Sequence changes in a minibinder against a Chloroflexota four helix bundle protein

The binder covered a mostly helical surface of a four helix bundle protein from Chloroflexota, where a tryptophan and several aliphatic side chains lay between charged residues and an aromatic loop. All structures and outcomes were computed, so the effects on binding, however plausible, remain unmeasured predictions.

Target sequence: MNDQTAGQNTDAGIEGLLVWRKAIDLAVYLCHDVLPTFPDYERYALANQLRRSVQSVPANIAEGYGRFYYQEAVRFCYIARGSLEETRTHLVLASRLGYINTDVFQQLDRHAVEIRSLLNGYISFLKRSKRGINEPGSTINEPSGFYSTDSLEDLDESSLPQNSEPIDSELDSE

Starting minibinder, 75 residues: MSDEERERQERIVRRFSAEAMRAVLRRSPNASAVTEAELERIGDAGMRAFRDDGASAAQVLIDVMDELQRRLDEH

Structure prediction before any mutation:
Amino acid sequence: MNDQTAGQNTDAGIEGLLVWRKAIDLAVYLCHDVLPTFPDYERYALANQLRRSVQSVPANIAEGYGRFYYQEAVRFCYIARGSLEETRTHLVLASRLGYINTDVFQQLDRHAVEIRSLLNGYISFLKRSKRGINEPGSTINEPSGFYSTDSLEDLDESSLPQNSEPIDSELDSE
Amino acid sequence: MSDEERERQERIVRRFSAEAMRAVLRRSPNASAVTEAELERIGDAGMRAFRDDGASAAQVLIDVMDELQRRLDEH
């Protein structure tokens, strides 16, 4: 990872700010330097779709950063991650239509992959930090008994592959 | 949400809005055409939308970047 200066920073805000800065830089580059070169008939079609999806990445990171409870912050980070993948899908289409050359596409996609990696790291950090866990309402988005038997008991081997009715999903997503 | 949490959110949104506008300016050849007073007004309008009109932080960030770009394009 070429931007490994975060080793001296242990503040959750610093990690979220790094991911956000990378995401905003991608959004500005795409919207300012790339999208204006698209054909005029795409202005309100593919170019607009790309603008919306790429701007949503830093916007949702910021939305979650303002939340006190880590579960809310993680939820917004998942939304940001989805917008990032949508952006990557639109970039593939733009490349196949000839609006961006292969080198520009690969550069943009490499930046998006880097952001995804940092975002996944930030999500993991938020889950470990459990910001807000000792405040009233720290379990407001979870069913009763969430932290009693199920949440940390996801390591239970009786429900491979981590899908024992954790009362929730069956697979390795989150 | 408590008043302190709301004030914290407002400070965070204002900070991110300013950083987003700065990122737009860094890539604009017309950056000098927009004054500090204009930047402040764009940021303040975003914060009014957040506080008074129920805009999300996400919408504010998008709106301040779009408005700043629109003004840069006028020059």
């Amino acid at each position: 990872m070429n931007d490994q200066t975060a080793g001296q920073n242990t503040d959750a805000g610093i990690e979220g700010l790094l991911v956000w800065r990378k995401a905003i830089d991608l959004a500005v580059y795409l919207c300012h330097d790339v999208l204006p070169t698209f054909p005029d008939y795409e202005r309100y079609a593919l170019a607009n779709q790309l603008r919306r999806s790429v701007q949503s990445v830093p916007a949702n990171i910021a939305e979650g950063y303002g939340r006190f409870y880590y579960q809310e912050a993680v939820r917004f980070c998942y939304i940001a991650r989805g917008s990032l993948e949508e952006t990557r899908t639109h970039l593939v289409l733009a490349s196949r239509l000839g609006y961006i050359n292969t080198d520009v596409f690969q550069q943009l996609d490499r930046h998006a992959v880097e952001i995804r990696s940092l975002l996944n790291g930030y999500i993991s950090f938020l889950k470990r930090s459990k910001r807000g866990i000792n405040e009233p309402g720290s379990t407001i988005n979870e069913p009763s008994g969430f932290y009693s038997t199920d949440s940390l008991e996801d390591l239970d081997e009786s429900s491979l592959p981590q899908n024992s009715e954790p009362i929730d999903s069956e697979l390795d997503s989150e | 949400m408590s008043d302190e949490e709301r004030e914290r959110q407002e400070r965070i949104v204002r900070r991110f809005s300013a950083e987003a506008m700065r990122a737009v300016l860094r890539r604009s050849p017309n950056a000098s055409a927009v004054t500090e007073a204009e930047l402040e007004r764009i940021g303040d309008a975003g914060m009014r939308a957040f506080r008074d009109d129920g805009a999300s932080a996400a919408q504010v960030l998008i709106d301040v970047m779009d408005e700043l770009q629109r003004r840069l394009d006028e020059h």

In the starting model, binder helix 1 ran from the target loop at Tyr65 to Phe68, across Trp20 and Ile24, to Val28, Tyr29, His32 and Asp33. Binder helix 3 lay against target Gln55, Ala59 and Glu63. Each step was made from, and compared with, the best design so far, called the parent sequence.

Step 1. The p.Val24Ile variant was evaluated, and the predicted verdict was strongly beneficial. Val24, in binder helix 1, had only grazed target Val28, whereas isoleucine packed against it. Isoleucine keeps the branched, nonpolar character of valine and adds one carbon, which probably closed a gap between the two hydrophobic surfaces. The change was carried forward.

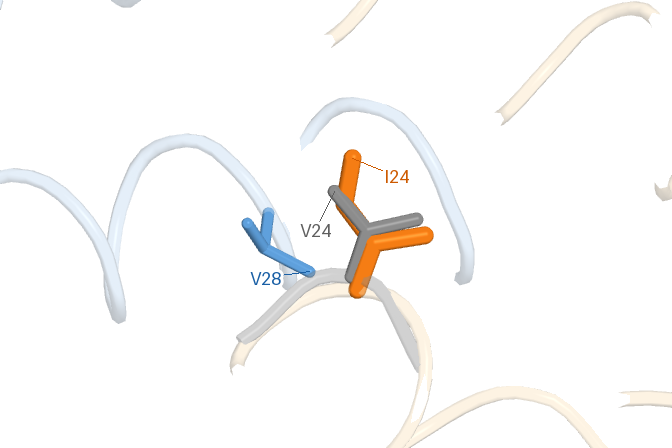
The p.Val24Ile change beside target Val28, with the old binder laid onto the new pose, the old side chain gray, the new one orange and the target residue blue. Each close-up shows one of several predicted models, with close polar atoms joined by dashes; only those that persist from model to model count as bonds in the text.

Step 2. For p.Arg11Pro, the computed binding call was an improvement over the parent sequence. Neither residue made a lasting target contact from this position in binder helix 1. Proline removes a positive charge and usually strains a helix, and the contacts did not explain why it helped here. The change was retained.

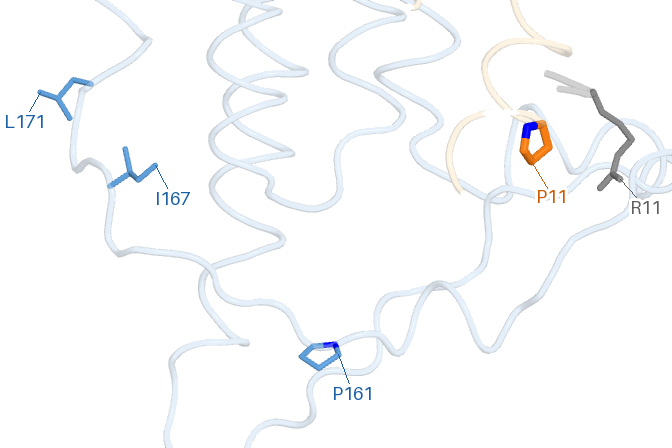
The p.Arg11Pro change, shown with target Pro161, Ile167 and Leu171.

Step 3. When p.Phe16Asn was assessed, the binder was predicted to underperform the parent sequence by a wide margin. From binder helix 1, Phe16 had nestled among target Leu17, Trp20, Ala62 and Tyr65. With asparagine, the binder could not be placed reliably on the target. A small polar amide presumably could not fill the hydrophobic space occupied by the ring, and Phe16 was kept.

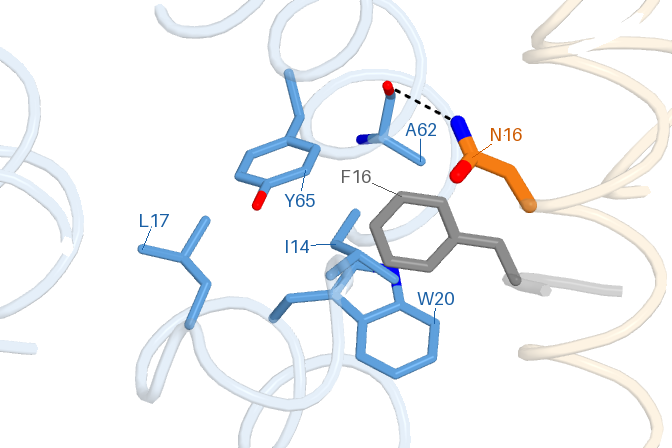
The p.Phe16Asn change among target Ile14, Leu17, Trp20, Ala62 and Tyr65.

Step 4. The variant assessed here combined p.Arg8Gln, p.Arg27Val and p.Ile62Val, and its modelled binding was far weaker than that of the parent sequence. In binder helix 1, Arg8 had hydrogen-bonded to the backbone of target Gly66 and rested on Phe68, while Arg27 had lain along target Val28 and Tyr29 and formed a salt bridge with Asp33. Ile62, in binder helix 3, had contacted target Gln55 and Ala59. The variant gave no dependable pose and was discarded. Shorter side chains and lost charges may both have contributed, but this step could not separate them.

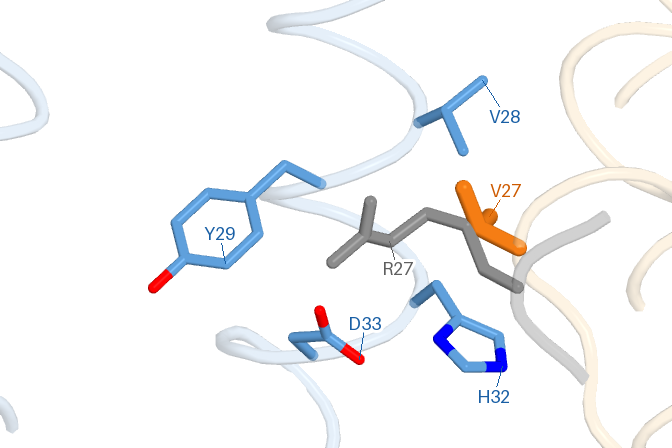
The p.Arg27Val change beside target Val28, Tyr29, His32 and Asp33.

Step 5. Under p.Arg15Glu, interaction with the target was expected to be strongly disfavoured. Arg15, in binder helix 1, had sat near the like charge of target Arg21, but glutamate gained no stable contact in its place. The binder shifted, its Phe16 leaving target Trp20 and its Ala20 leaving target Trp20 and Ile24. The lost packing apparently outweighed any relief of repulsion in this background, and the change was not adopted.

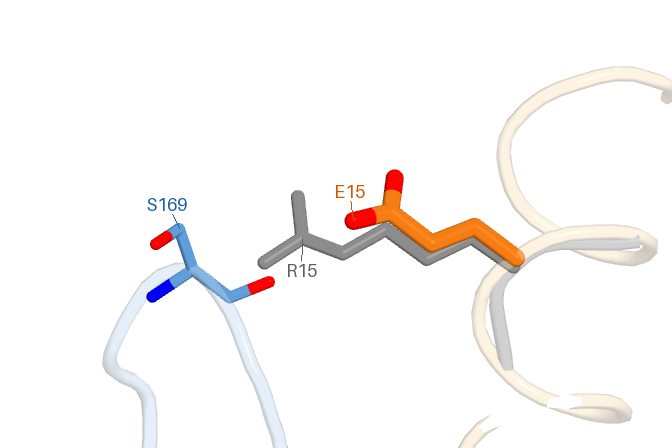
The p.Arg15Glu change with target Ser169, the old binder superposed on the new pose.

Step 6. The bottom line on p.Arg15Asp, p.Phe16Tyr and p.Ile62Met together was much poorer predicted binding. On the binder, aspartate reversed the charge near target Arg21, tyrosine added a hydroxyl to the ring beside target Trp20 and Ala62, and flexible methionine replaced the branched residue over target Gln55 and Ala59. No trustworthy arrangement of the complex emerged, and no single change could be blamed. The parent sequence stood.

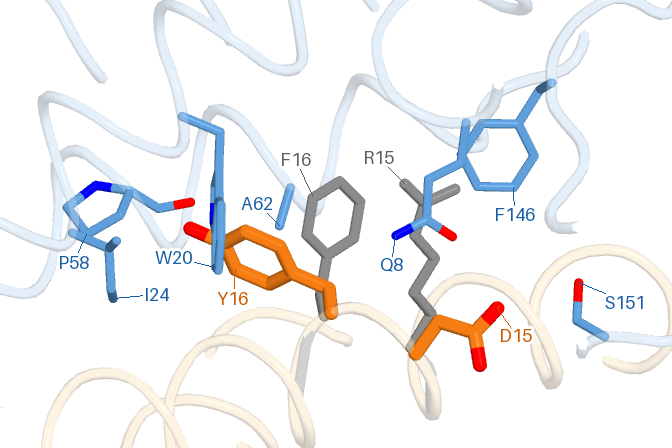
The p.Phe16Tyr and p.Arg15Asp changes laid onto the earlier pose, with target residues including Trp20, Ile24, Pro58 and Ala62.

Step 7. The p.Gln9Leu variant was evaluated, and the predicted verdict was detrimental. Both side chains lay against target Gly66 from binder helix 1, so the local contact survived the loss of the polar amide. Farther away, binder Ile62 lost its packing against target Gln55, although this offered no clear explanation. The change was set aside.

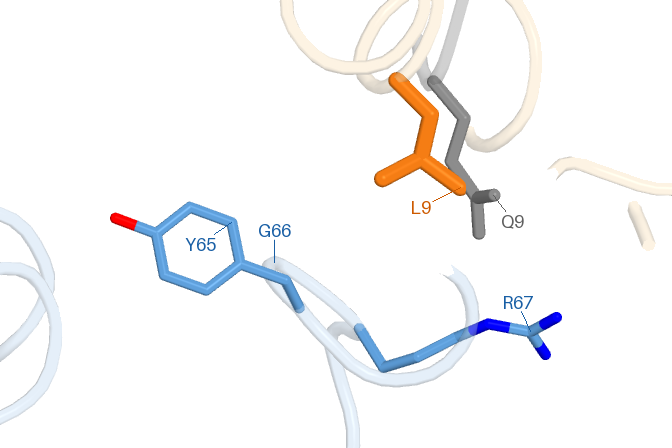
The p.Gln9Leu change beside target Tyr65, Gly66 and Arg67.

Step 8. For p.Arg8His, p.Gln9Leu and p.Arg15Glu together, the computed binding call was an improvement over the parent sequence. Binder His8 stayed against target Phe68 but lacked the arginine's hydrogen bond to Gly66. Binder Leu9 still touched that glycine, and Glu15 removed the like-charge pairing with target Arg21 without finding a partner. Elsewhere, binder Glu5 gained packing and a hydrogen bond to the backbone at target Phe68, while binder Arg26 lost its salt bridge to target Asp25. Two of these changes had been harmful alone, so their effects appeared to depend on context, perhaps on how helix 1 met the target loop. His8 was not tested alone, and all three were carried forward.

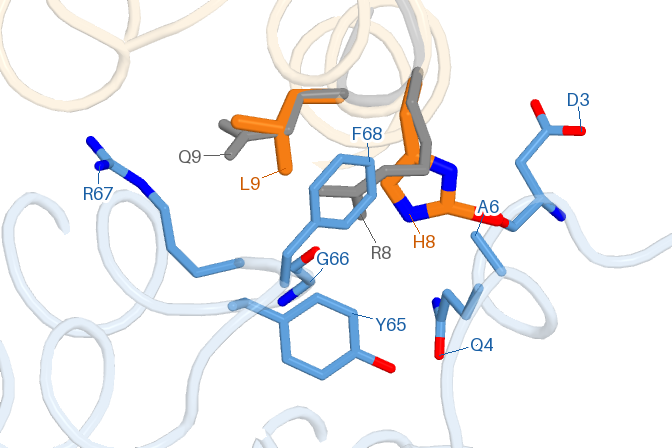
The p.Arg8His and p.Gln9Leu changes with target residues including Tyr65 to Phe68, the old binder laid onto the new pose.

Step 9. When p.Glu19Leu was assessed, the binder was predicted to fall far short of the parent sequence. Glu19, in binder helix 1, had leaned on target Trp20, and the leucine variant had no well-defined pose. Glutamate can lay its methylene groups on a ring while its charged tip stays in water, a combination that may have suited this site. Glu19 was kept.

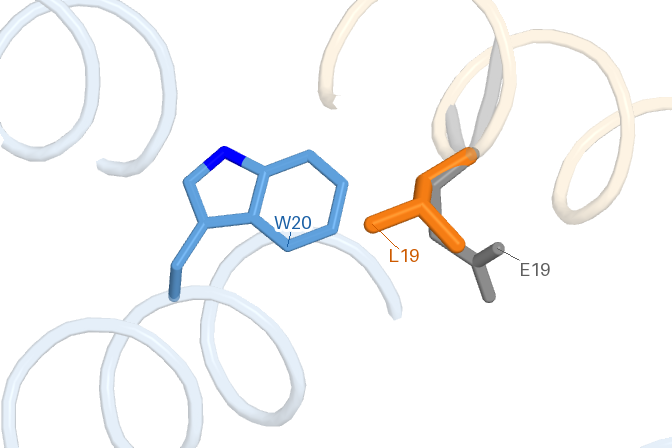
The p.Glu19Leu change beside target Trp20, the variant laid onto the earlier pose.

Step 10. The variant assessed here was p.Leu61Ile, and its modelled binding was about on par with that of the parent sequence. Leu61, in binder helix 3, had packed against target Trp20, Pro58 and Ala59, whereas isoleucine only brushed Ala59 and Ala62. The looser fit carried little apparent cost, possibly because the nonpolar volume was conserved. The change was not taken up.

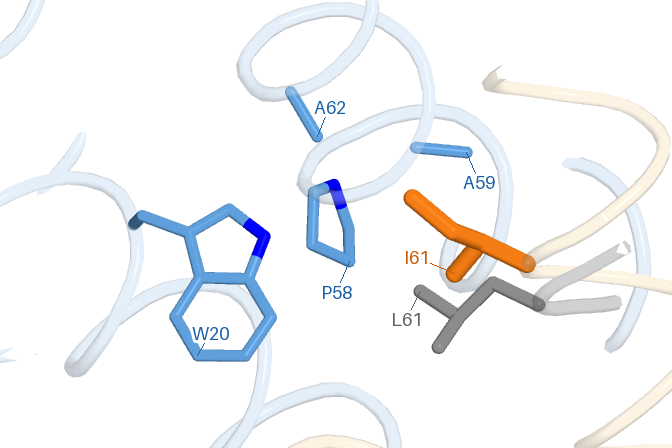
The p.Leu61Ile change among target Trp20, Pro58, Ala59 and Ala62.

Step 11. Under p.Ile12Val, interaction with the target was expected to be strongly disfavoured. Ile12, in binder helix 1, had rested on target Tyr65, which valine scarcely reached. Binder Arg27 also lost its packing against target His32. The extra carbon of isoleucine was probably needed to span the distance to the tyrosine, and Ile12 was retained.

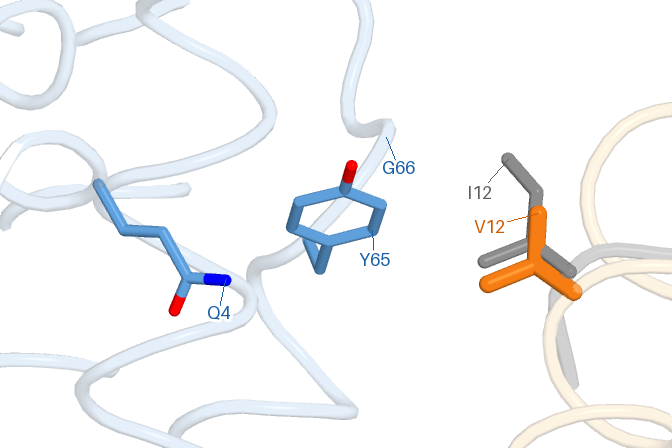
The p.Ile12Val change with target Gln4, Tyr65 and Gly66.

Step 12. The bottom line on p.Leu61Val was much poorer predicted binding. Valine gave up the binder leucine's contacts with target Trp20, Pro58 and Ala59 for a glancing one with Ala62, and binder Arg27 lost its packing and backbone hydrogen bond with target His32. Because isoleucine had been tolerated despite similarly sparse contacts, reduced side-chain volume seemed the likelier cause. Leu61 remained.

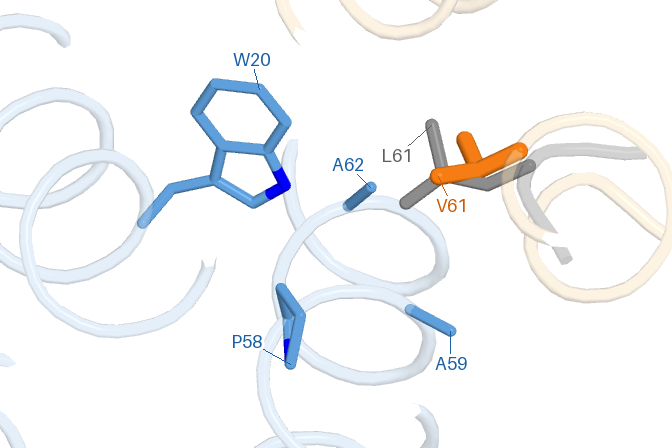
The p.Leu61Val change among target Trp20, Pro58, Ala59 and Ala62.

Step 13. The p.Phe50His variant was evaluated, and the predicted verdict was strongly detrimental. Neither residue engaged the target consistently from binder helix 2. Nevertheless, binder Glu5 lost its hydrogen bond to the backbone of target Phe68, and binder Leu61 came away from target Trp20. Phenylalanine may have supported the binder's own fold in a way that the smaller, more polar histidine could not. The change was rejected.

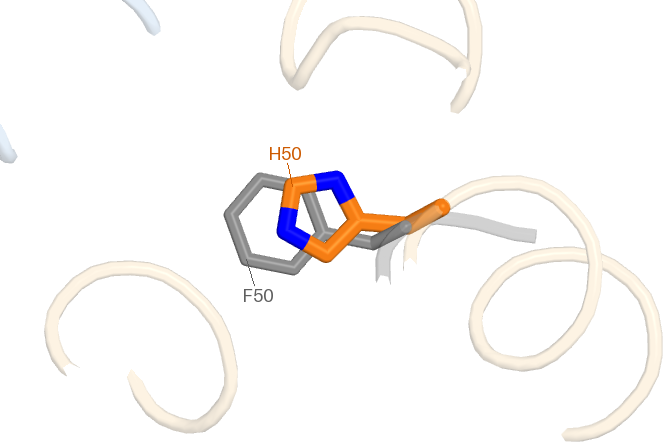
The p.Phe50His change, with no target residue near enough to be drawn.

Step 14. For p.Ile12Val, p.Glu19Leu and p.Leu61Ile together, the computed binding call was a marked weakening relative to the parent sequence. Binder Val12 and Leu19 did pack against target Tyr65 and Trp20, respectively, but binder Ile61 only skimmed target Ala62, and binder Arg27 no longer rested on target His32. The result agreed with the large penalties of the first two changes alone, and suggested that merely reaching those aromatic residues was insufficient. None was kept.

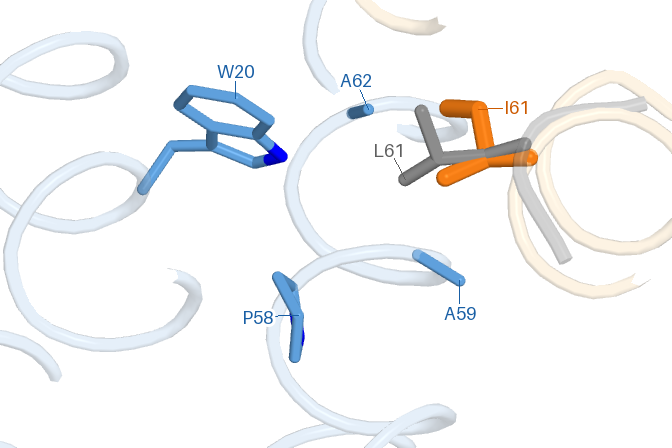
The p.Leu61Ile change in the combined variant, with target Trp20, Pro58, Ala59 and Ala62.

Step 15. When p.Asp53Glu was assessed, the binder was predicted to perform much like the parent sequence. This position in binder helix 2 kept its negative charge and had no persistent target contact before or after. Binder Arg27 lost its packing and backbone hydrogen bond with target His32, so those losses alone probably did not account for the earlier penalties. Asp53 stayed.

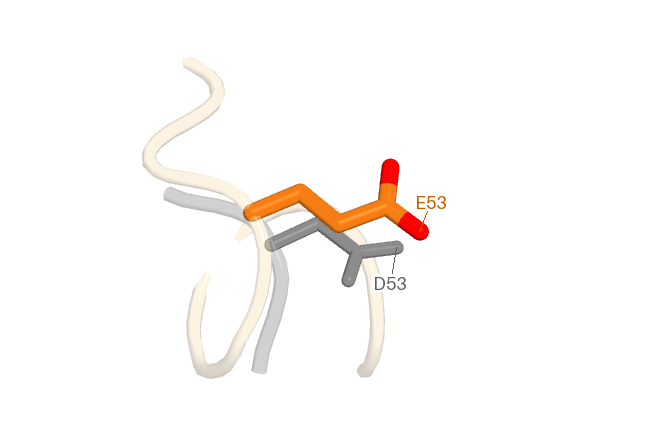
The p.Asp53Glu change, with no target residue within drawing distance.

Step 16. The variant assessed here was p.Arg26Leu, and its modelled binding was roughly level with that of the parent sequence. Arg26, in binder helix 1, had only a marginal contact with target Asp25 by this stage, so there was presumably little to lose when leucine made none. Binder Leu61 also drew away from target Trp20 and Pro58 without evident cost. The parent sequence was unchanged.

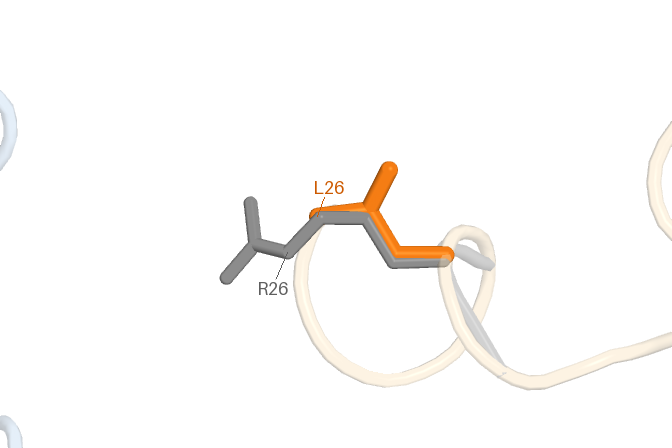
The p.Arg26Leu change, with the old binder laid onto the new pose and no target residue close enough to show.

Step 17. Under p.Ile62Val, interaction with the target was expected to be strongly disfavoured. Ile62, in binder helix 3, had covered target Ala59, and with valine the binder's placement became uncertain. Alanine projects very little, so the binder probably had to supply the reach. The same change may have contributed to the loss in step 4, although the parent sequence differed there. Ile62 was retained.

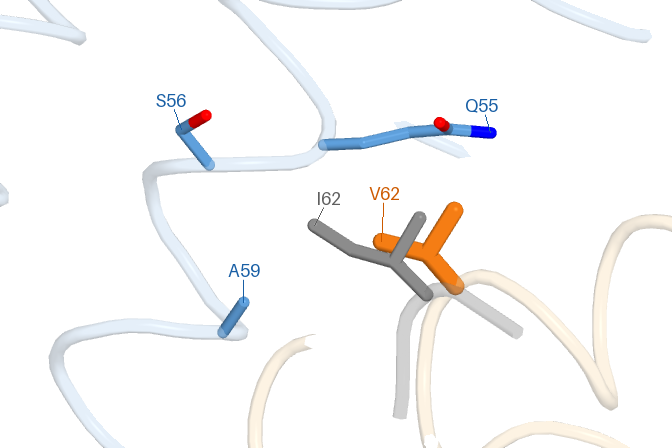
The p.Ile62Val change beside target Gln55, Ser56 and Ala59.

The best design overall came from step 8 and carried p.Arg8His, p.Gln9Leu, p.Arg11Pro, p.Arg15Glu and p.Val24Ile. Its predicted binding was far better than that of the starting design, and its interface was modelled with confidence.

Final sequence: MSDEEREHLEPIVREFSAEAMRAILRRSPNASAVTEAELERIGDAGMRAFRDDGASAAQVLIDVMDELQRRLDEH

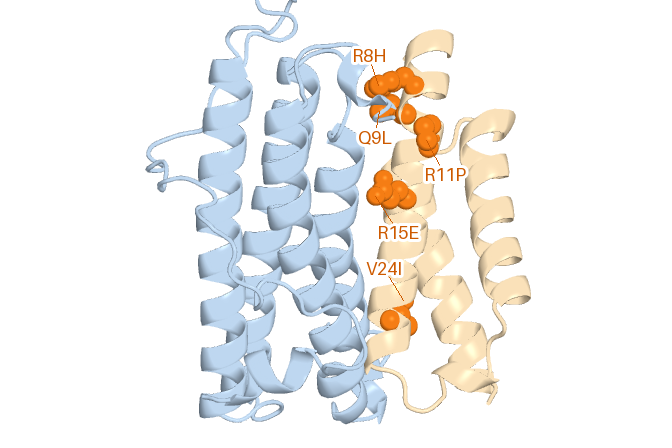
The final complex, with the target pale blue, the binder pale orange and the side chains that differ from the start as orange spheres.

Taken together, the predictions favoured hydrophobic side chains large enough to reach this target's surface. On binder helix 1, these were Phe16 among target Leu17, Trp20, Ala62 and Tyr65, Ile12 against target Tyr65, and Ile24 against target Val28. On helix 3, they were Ile62 over target Ala59 and either leucine or isoleucine at position 61.

Polar residues surrounded this centre in the favoured model. Binder Glu19 was preferred to leucine beside target Trp20. Binder Arg27 paired with target Asp33, binder Asp66 with target Arg51 and Gln55, and binder Ser56 and the backbone of Ala57 and Ala58 with target Glu63, although none of these pairings was tested in isolation. Binder Glu5 and His8 met target Phe68, and binder Leu9 and Glu15 were favoured only when introduced together with His8.

The predictions argued against valine at binder positions 12, 24, 61 and 62, a small polar residue at 16, and histidine in place of Phe50, even though that residue lay outside the interface.